# Designing a nanobody against KhpA

The target is the RNA-binding protein KhpA from unclassified Candidatus Gracilibacteria, or possibly one domain of it.

Target sequence: MNEIQFLDYIVKSIVTNKDAVKIERKEDELGVLLTLSLDKADMGTIIGKGGNTINSIRTLVRIFGLQIDKKINIKVLD

Starting nanobody, numbered sequentially rather than by an antibody scheme: EVQLQASGGGFVQPGGSLRLSCAASGAISSVVLMGWFRQAPGKEREFVSAIGPSPDSSHYYADSVKGRFTISRDNSKNTVYLQMNSLRAEDTATYYCAWLVKSPGKGLHLYWGQGTQVTVSS

The two are predicted to dock like this:
């Protein structure tokens, strides 16, 4: 189970348009960046009130990254 | 509001076993993920294991615990379990359960239990 699959599972559990979910991974010496693309209609769902939803997702994925010794950051494309 | 109670920790010798339980109560709507995390003194909290809410959901394990730990659940009791076998000193930590829950009007929220101490020492 890698970080892409973990984030993909979580996101697809809450969005309406699962087919629009795309995750691009880039890694450098400082860490991993996961870029999340999704249907604009799902943007509010992913961000959540005051960013609560995306912050919960970031927390889980960051903790997941530590067990594989990687610093994982998430960027949501608008 | 979801409340989580973790239990089952204790003192055990290397090679021993423990079974942790995490019971959830409160306004539990749509569960996305249930998991176990751990934190040793002076270290960051790290992922141990996670399971989805469906019978055919994937089981996830950190590489350091694969083959020794088994996650399971009992939906009738709103409880997730972690069977820990072949325990090692490096498994010593406070174990926290966490549930990722989708609630109407509130979206997705991550709830944490208070933790239960596991100590593996001779």
């Amino acid at each position: 189970m890698n970080e892409i699959q973990f984030l993909d599972y979580i996101v697809k559990s809450i969005v309406t348009n699962k087919d629009a979910v795309k995750i691009e991974r880039k890694e450098d010496e400082l860490g991993v960046l996961l870029t999340l693309s999704l249907d604009k209609a799902d943007m509010g769902t992913i961000i959540g009130k005051g960013g609560n939803t995306i912050n919960s997702i970031r927390t889980l994925v960051r903790i997941f990254g530590l067990q594989i010794d990687k610093k994982i950051n998430i960027k949501v494309l608008d | 509001e979801v409340q989580l109670q973790a239990s089952g920790g204790g003192f055990v010798q290397p090679g021993g076993s423990l079974r942790l339980s995490c019971a959830a109560s409160g306004a539990i709507s749509s569960v996305v993920l249930m998991g176990w995390f751990r934190q040793a003194p002076g270290k960051e909290r790290e992922f141990v294991s996670a399971i989805g809410p469906s019978p055919d959901s994937s089981h996830y394990y950190a590489d350091s615990v694969k083959g020794r730990f088994t996650i399971s659940r009992d939906n009738s009791k709103n409880t997730v379990y972690l069977q820990m076998n072949s325990l090692r000193a490096e498994d010593t930590a406070t174990y926290y359960c966490a549930w990722l829950v989708k609630s109407p009007g509130k979206g997705l929220h991550l709830y944490w239990g208070q933790g239960t101490q596991v100590t593996v020492s001779s």

All structures and binding effects described here are computed, and none has been measured.

## CDR3 near the target's Lys49 and Thr53

Q: What happens when the binder has valine in place of Pro53 in CDR2 and glutamate in place of Gly107 in CDR3?

A: This step is predicted to improve binding, and it becomes the parent sequence for what follows. Pro53 only grazes the target's Tyr9, whereas Val53 forms a backbone hydrogen bond with it. Gly107 hardly reaches target Thr53, while Glu107 rests against target Lys49, where a negative charge plausibly suits. Either mutation could be responsible.

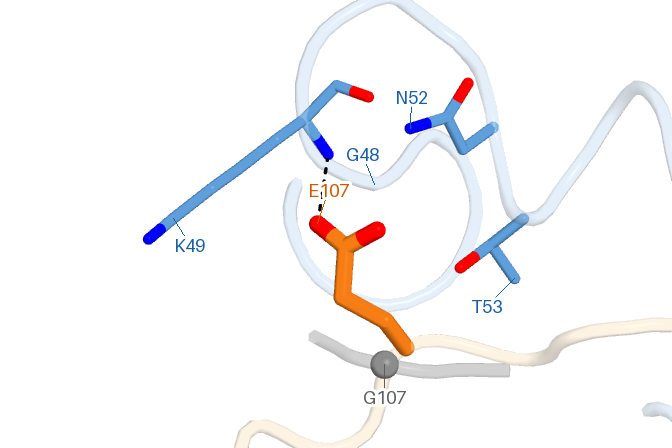
Glutamate in place of Gly107 near target Gly48, Lys49, Asn52 and Thr53, with the old side chain gray, the new one orange and target residues blue. Each close-up shows one of several predicted models, with close polar atoms joined by dashes; the discussion ignores those that don't recur across predictions.

Q: How does the binder fare with valine in place of Ile28, leucine in place of Pro55, and arginines in place of Lys106 and Glu107?

A: It is predicted to bind worse, so the parent sequence stays. Position 28 in CDR1 makes no lasting contact either way, and Leu55 gains contacts with target Tyr9, Lys12 and Ser13. Arg106 shifts a hydrogen bond from target Thr16 to Thr45. Arg107 loses the packing on target Lys49, perhaps because like charges repel.

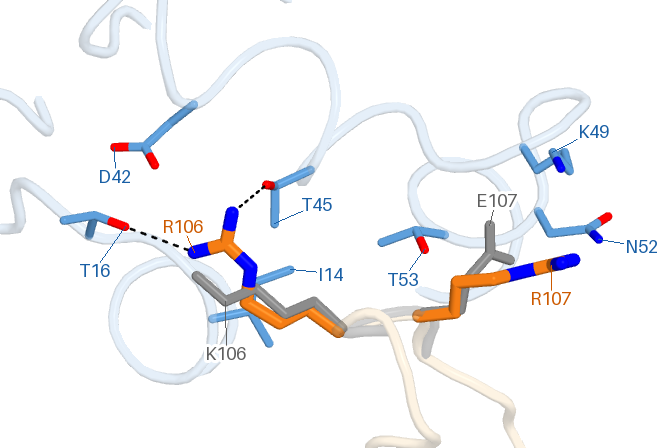
Arginines in place of Lys106 and Glu107, near target Thr16, Thr45 and Lys49.

Q: What about valine in place of Ala50, methionine in place of Ser54, leucine in place of Lys106 and phenylalanine in place of Leu110?

A: These mutations are predicted to impair binding severely and are dropped. No reliable complex emerges, so there are no new contacts to compare. In the parent sequence, Ala50 and Ser54 skim target Phe6 and Tyr9, Lys106 hydrogen-bonds to target Thr16, and Leu110 lies against target Thr59 and Leu60. A rigid ring may fit poorly on that last patch, but the cause is unresolved.

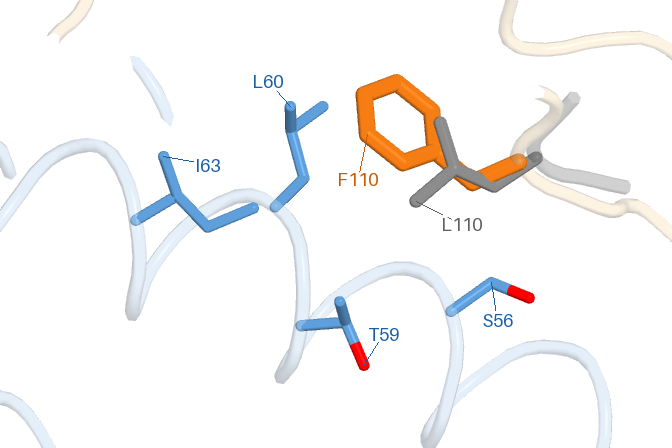
Phenylalanine in place of Leu110, beside target Ser56, Thr59, Leu60 and Ile63.

Q: What follows from leucine in place of Gly52, isoleucine in place of Lys106, aspartate in place of Glu107 and threonine in place of Leu110?

A: The variant is predicted to bind much more weakly and is set aside. Leu52 gains packing on target Met1 and Tyr9, and Asp107 hydrogen-bonds to the backbone of target Lys49. However, Ile106 cannot keep the bond to target Thr16, and the smaller Thr110 gives up close contact with target Thr59 and Leu60. Uncovering that hydrophobic surface may contribute to the loss.

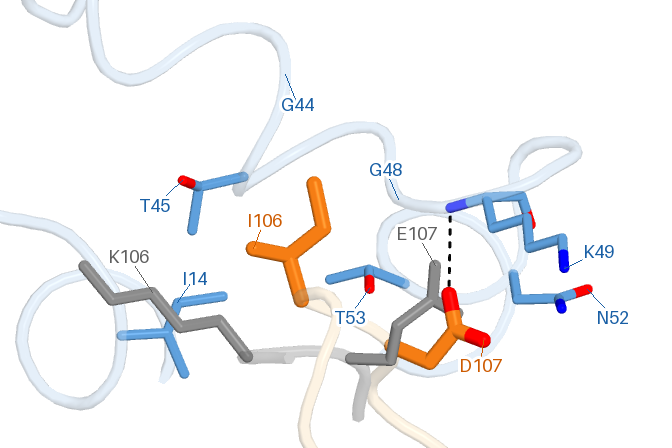
Aspartate in place of Glu107 and isoleucine in place of Lys106, near target Thr45, Gly48 and Lys49.

Q: What is the effect of arginine in place of Lys106 with serine in place of Glu107?

A: The pair is predicted to impair binding, and the parent sequence stands. Arg106 reproduces lysine's contacts with target Thr16 and Thr45. The short Ser107 leaves target Lys49 and only brushes target Thr53, which makes losing glutamate the likelier cause.

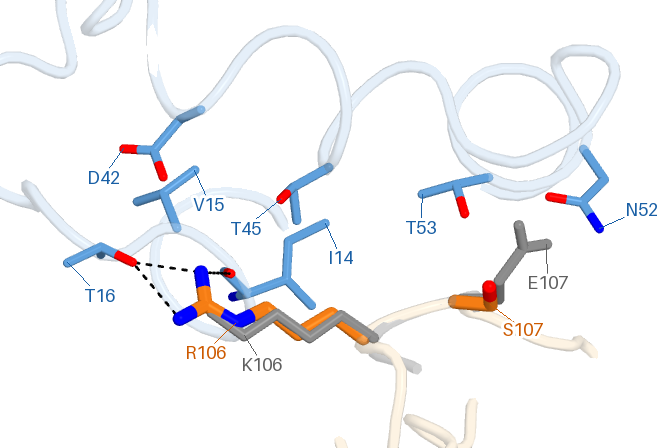
Arginine in place of Lys106 and serine in place of Glu107, near target Thr16, Thr45, Asn52 and Thr53.

## The surface around the target's Tyr9, Ser13 and Ile14

Q: What comes of leucine in place of Pro55 and threonine in place of Leu108?

A: This design is predicted to bind more tightly and becomes the parent sequence. Pro55 has no stable contact, but Leu55 lies across target Tyr9, Lys12 and Ser13. It and its neighbors Ser54 and Asp56 form backbone hydrogen bonds with Tyr9, suggesting that CDR2 settles around the ring. In CDR3, Thr108 keeps leucine's contacts with target Ile14 and Thr53 while losing those with Ser56 and Ile57. The contribution of each mutation is unknown.

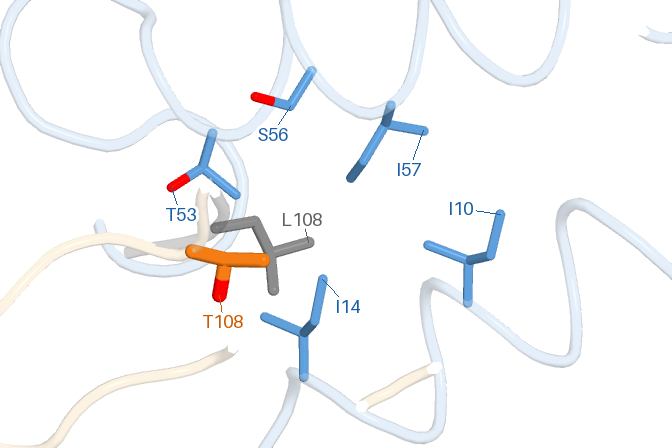
Threonine in place of Leu108, among target Ile14, Thr53, Ser56 and Ile57.

Q: How do glycine in place of Val32 and proline in place of Thr108 affect the binder?

A: It is predicted to bind far worse, and neither is kept. Gly32 in CDR1 lacks the side chain that packs on target Ser13, and the binder's Leu55 loses its hold on target Tyr9. Pro108 retains threonine's contacts and adds target Thr45. Val32 may therefore help support CDR2, although proline could also strain CDR3.

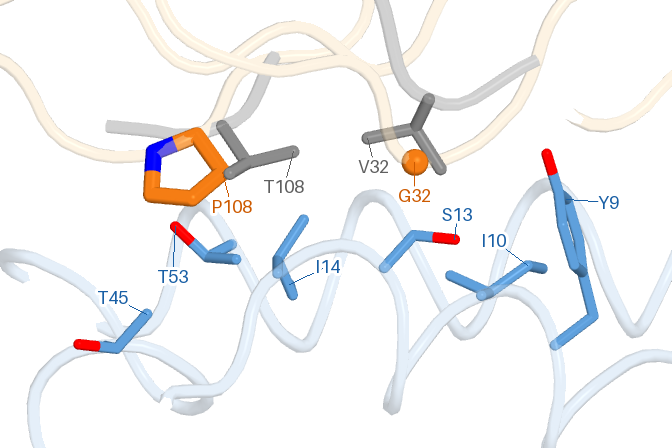
Proline in place of Thr108 and glycine in place of Val32, near target Tyr9, Ser13, Ile14 and Thr53.

Q: And threonine in place of Glu107 with leucine in place of Thr108?

A: This step is predicted to impair binding greatly and is discarded. In the parent sequence, Glu107 packs on target Gly48 and Lys49 and hydrogen-bonds to the Lys49 backbone and target Thr53. The shorter Thr107 keeps only glancing contact. Leu108 regains target Ser56 and Ile57, but the binder's Lys102 and Leu110 lose hydrogen bonds, suggesting that CDR3 as a whole sits less well.

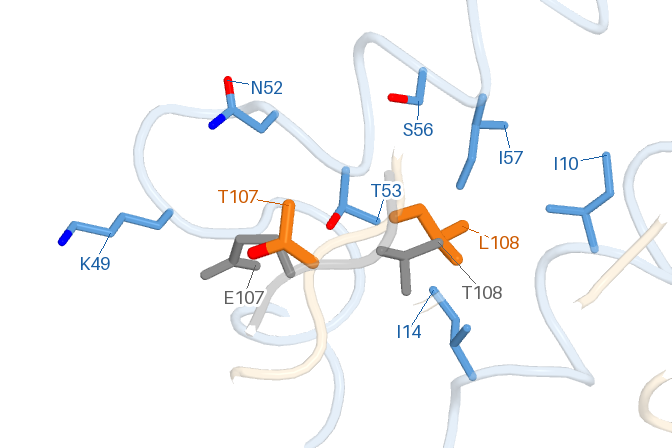
Leucine in place of Thr108 and threonine in place of Glu107, near target Ile14, Lys49, Thr53 and Ile57.

Q: What do isoleucine in place of Leu33 and leucine in place of Ser54 do?

A: They are predicted to leave binding about the same, so the parent sequence stays. Ile33 meets target Phe6 as leucine does, a conservative hydrophobic exchange. Leu54 keeps the backbone bond to target Tyr9 and trades a hydrogen bond to target Ser13 for packing, apparently at little cost.

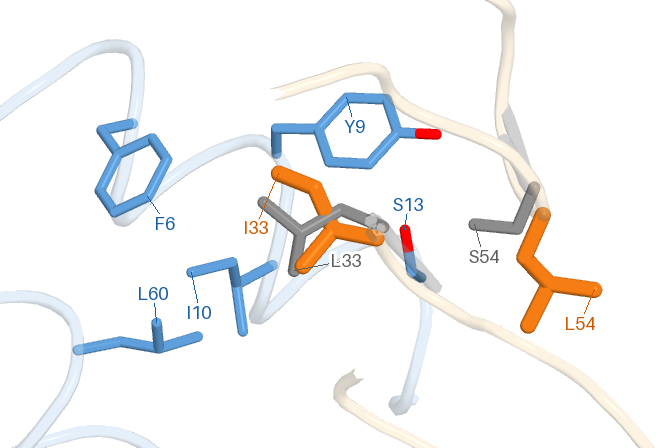
Isoleucine in place of Leu33 and leucine in place of Ser54, near target Phe6, Tyr9 and Ser13.

Q: What results from threonines in place of Ser54 and Asp56, valine in place of Leu100 and tyrosine in place of Thr108?

A: Predicted binding is essentially unchanged, and the mutations are not carried forward. Both threonines preserve the backbone bonds to target Tyr9, which need no particular side chain. Val100 in CDR3 loses target Ile10 but stays on target Leu60. Tyr108 keeps target Ile14 and the backbone bond to target Thr53 and reaches Thr45, so a large residue can be accommodated here.

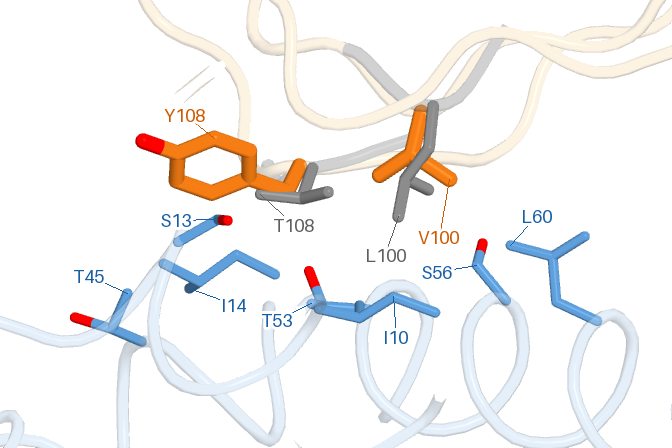
Tyrosine in place of Thr108 and valine in place of Leu100, near target Ile10, Ile14, Thr45 and Leu60.

Q: How does tyrosine in place of Leu55 work with leucine in place of Thr108?

A: The combination is predicted to bind more weakly and is dropped. Tyr55 extends to target Lys18, but positions 55 and 56 lose their backbone bonds to target Tyr9, perhaps because the larger ring displaces CDR2. Leu108 again adds target Ser56 and Ile57. Both returns to leucine accompany a predicted loss, though neither isolates its effect.

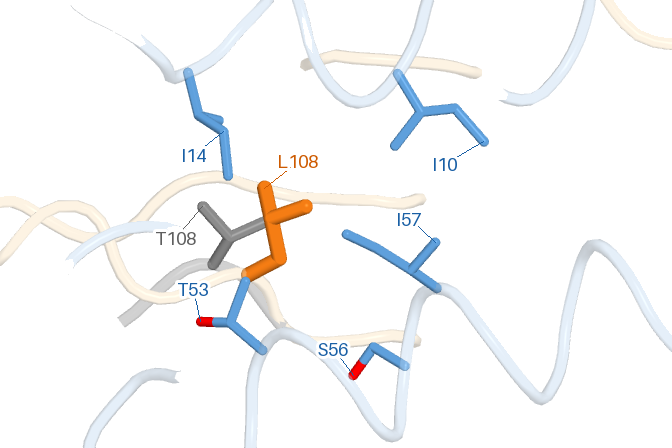
Leucine in place of Thr108, with target Ile10, Ile14, Thr53, Ser56 and Ile57.

Q: What happens with serine in place of Leu33 and valine in place of Leu55?

A: The binder is predicted to bind much worse, and the parent sequence is retained. The small, polar Ser33 abandons target Phe6. Val55 loses its steady hold on target Tyr9, Lys12 and Ser13, and the binder's Ser54 and Asp56 lose their bonds to Tyr9. Both positions probably need enough hydrophobic reach to meet this helix.

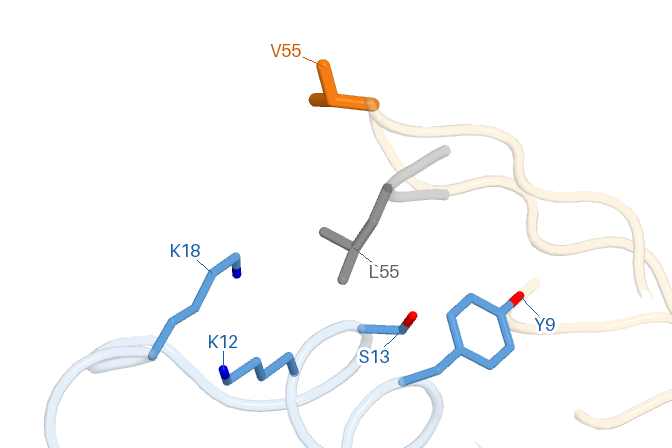
Valine in place of Leu55, near target Tyr9, Lys12, Ser13 and Lys18.

Q: What about glycine in place of Ser54, asparagine in place of Leu55, arginine in place of Thr108 and isoleucine in place of Leu110?

A: This step is predicted to impair binding sharply and is not kept. The model cannot place the binder with confidence. The mutations alter both CDR2's contacts with target Tyr9 and Ser13 and CDR3's contacts with target Ile14, Thr53 and Leu60. Polar or charged groups at packing positions may be costly, but no single cause can be identified.

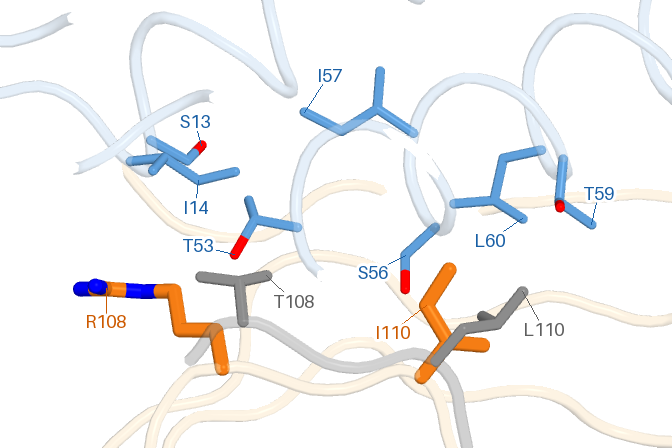
Arginine in place of Thr108 and isoleucine in place of Leu110, laid onto the parent sequence's pose near target Ile14, Thr53, Thr59 and Leu60.

Q: What is the result of tyrosine in place of Val32, leucine in place of Ala50, phenylalanine in place of Lys102 and tryptophan in place of Thr108?

A: The variant is predicted to bind far more weakly and is set aside. Tyr32 shifts from target Ser13 to Ile14, and Leu50 reaches target Phe6 as the binder's Leu33 loses it. Phe102 cannot make lysine's hydrogen bond to the target's Ile14 backbone. Trp108 loses Ile14 and the backbone bond to target Thr53. Together, these bulky residues may crowd the interface.

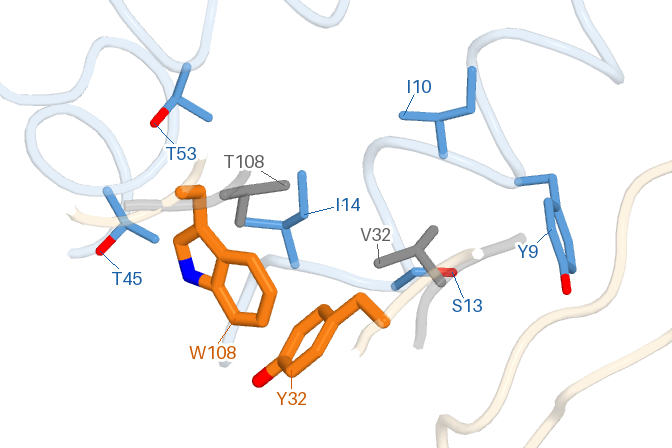
Tryptophan in place of Thr108 and tyrosine in place of Val32, near target Ser13, Ile14 and Thr53.

## CDR2 at the target's Phe6 and Tyr9, and CDR3 at Ile14 and Leu60

Q: How does the binder respond to isoleucine in place of Leu55, glycine in place of Asp56, valine in place of Ser58 and arginine in place of Lys106?

A: It is predicted to bind better, and this becomes the parent sequence. Ile55 keeps leucine's contacts, Gly56 keeps the backbone bond to target Tyr9, and Val58 offers that ring a more hydrophobic surface than serine does. The binder's Gly52 gains a backbone bond to Tyr9, while position 106 has no persistent contact before or after. A snugger CDR2 is plausible, but the contacts change too little to explain the gain fully.

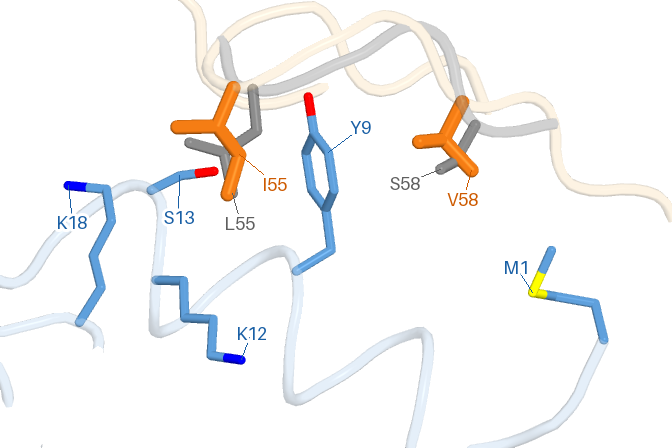
Isoleucine in place of Leu55 and valine in place of Ser58, near target Tyr9, Lys12 and Ser13.

Q: What do leucine in place of Ala50 and phenylalanine in place of Gly52 bring?

A: The design is predicted to bind about as well, so the parent sequence stays. Leu50 newly reaches target Phe6, and Phe52 trades a backbone bond to target Tyr9 for packing on target Met1, Phe6 and Tyr9. Meanwhile the binder's Leu33 and Phe47 lose Phe6, and its Glu44 loses a salt bridge to target Arg62. The new contacts seem to replace old ones rather than add to them.

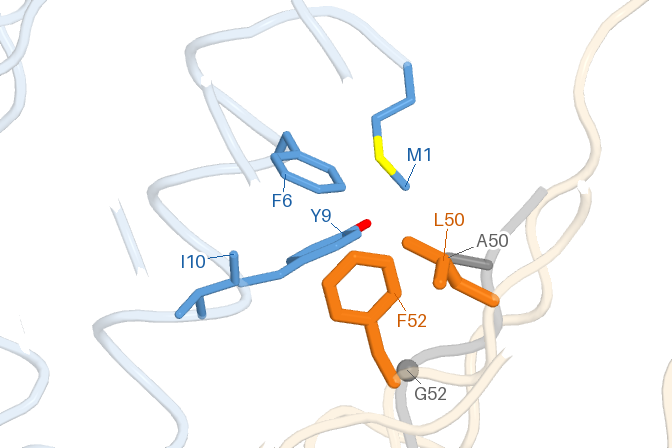
Phenylalanine in place of Gly52 and leucine in place of Ala50, near target Met1, Phe6 and Tyr9.

Q: What if leucine in place of Ala50 is paired with aspartate in place of Thr108?

A: The pair is predicted to impair binding markedly and is dropped. Leu50 packs on target Phe6 and Tyr9, but Asp108 leaves target Ile14 and Thr53 and merely grazes target Asn52. Since Leu50 is tolerated in the previous step, aspartate is the likelier cause, as a charge is costly to bury beside Ile14.

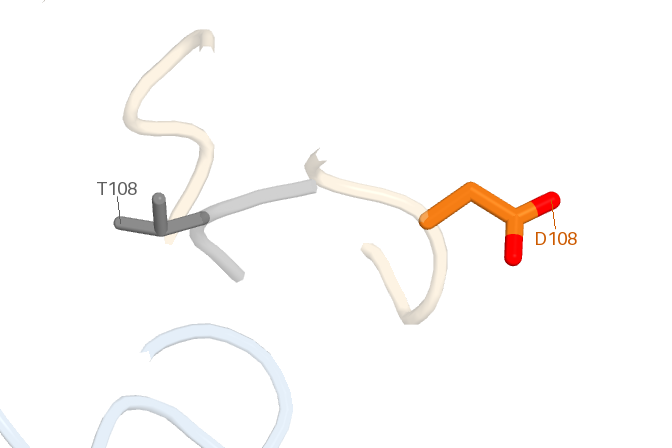
Aspartate in place of Thr108, with the old binder laid onto the new pose and no target residue close enough to draw.

Q: What comes of leucine in place of Ile55, proline in place of Gly56, isoleucine in place of Val58 and glutamine in place of Glu107?

A: No clear change in binding is predicted, and the parent sequence remains. All three CDR2 positions keep their contacts with target Tyr9. Gln107 loosens from target Gly48 and Lys49, but the binder's Arg106 now packs on target Gly44 and Thr45 and bonds to the Lys49 backbone. This may compensate for losing glutamate.

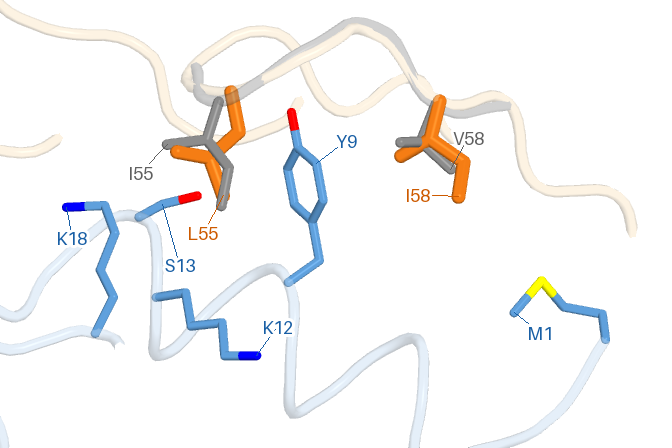
Leucine in place of Ile55 and isoleucine in place of Val58, near target Tyr9, Lys12 and Ser13.

Q: What is the effect of serine in place of Gly52 with arginine in place of Leu100?

A: The binder is predicted to bind far worse, and both mutations are discarded. No dependable complex is found. In the parent sequence, Gly52 bonds to target Tyr9 and Leu100 rests on target Leu60. Position 52 accepts the much larger phenylalanine, so placing arginine's charge against a hydrophobic patch is the more probable problem.

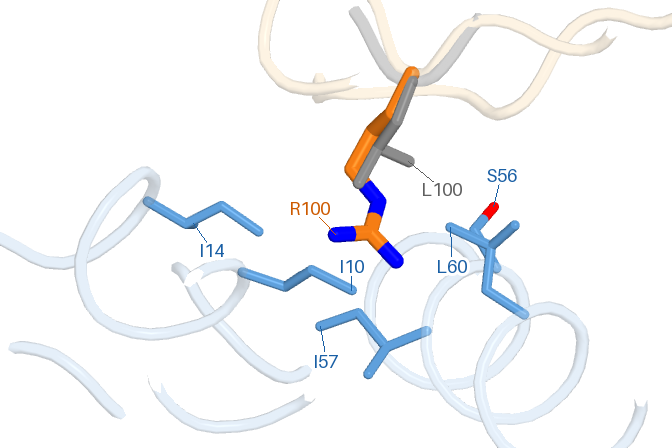
Arginine in place of Leu100, laid onto the parent sequence's pose near target Ile10, Ile14, Ile57 and Leu60.

## The whole interface

The best design carries Val53, Ile55, Gly56, Val58, Arg106, Glu107 and Thr108. It is predicted to bind far better than the starting nanobody, and its interface is modelled with confidence.

Final sequence: EVQLQASGGGFVQPGGSLRLSCAASGAISSVVLMGWFRQAPGKEREFVSAIGVSIGSVHYYADSVKGRFTISRDNSKNTVYLQMNSLRAEDTATYYCAWLVKSPGRETHLYWGQGTQVTVSS

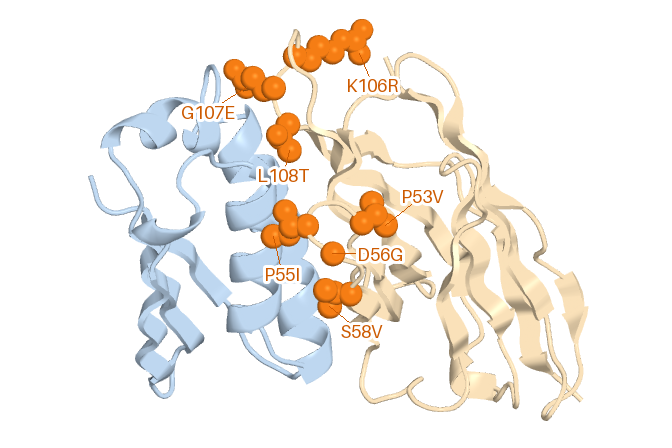
The final complex, with the target pale blue, the binder pale orange and side chains that differ from the start as orange spheres.

The predictions favor a CDR2 whose backbone, from position 52 to 56, hydrogen-bonds to the target's Tyr9. Leucine or isoleucine suits binder position 55, and valine or isoleucine suits 58, while 54 and 56 accept varied side chains. In CDR1, they favor Val32 against target Ser13 and leucine or isoleucine at 33 against target Phe6.

In CDR3, the predictions favor hydrophobic Leu100 and Leu110 on target Leu60, Lys102 bonded to the target's Ile14 backbone, and an uncharged residue such as Thr108 between target Ile14 and Thr53. Glutamate suits binder position 107 beside target Lys49, with glutamine tolerated in one combination. The binder's framework residues Phe37, Phe47 and Trp112 cover target Ile63, and its Glu44 pairs with target Arg62, although no step mutates them.

Because mutations always come in groups, the warnings are inferences too. The predictions disfavor charges at binder positions 100 and 108, arginine or short side chains at 107, smaller residues at 32, 33, 55 and 110, and several bulky additions at once around target Ile14.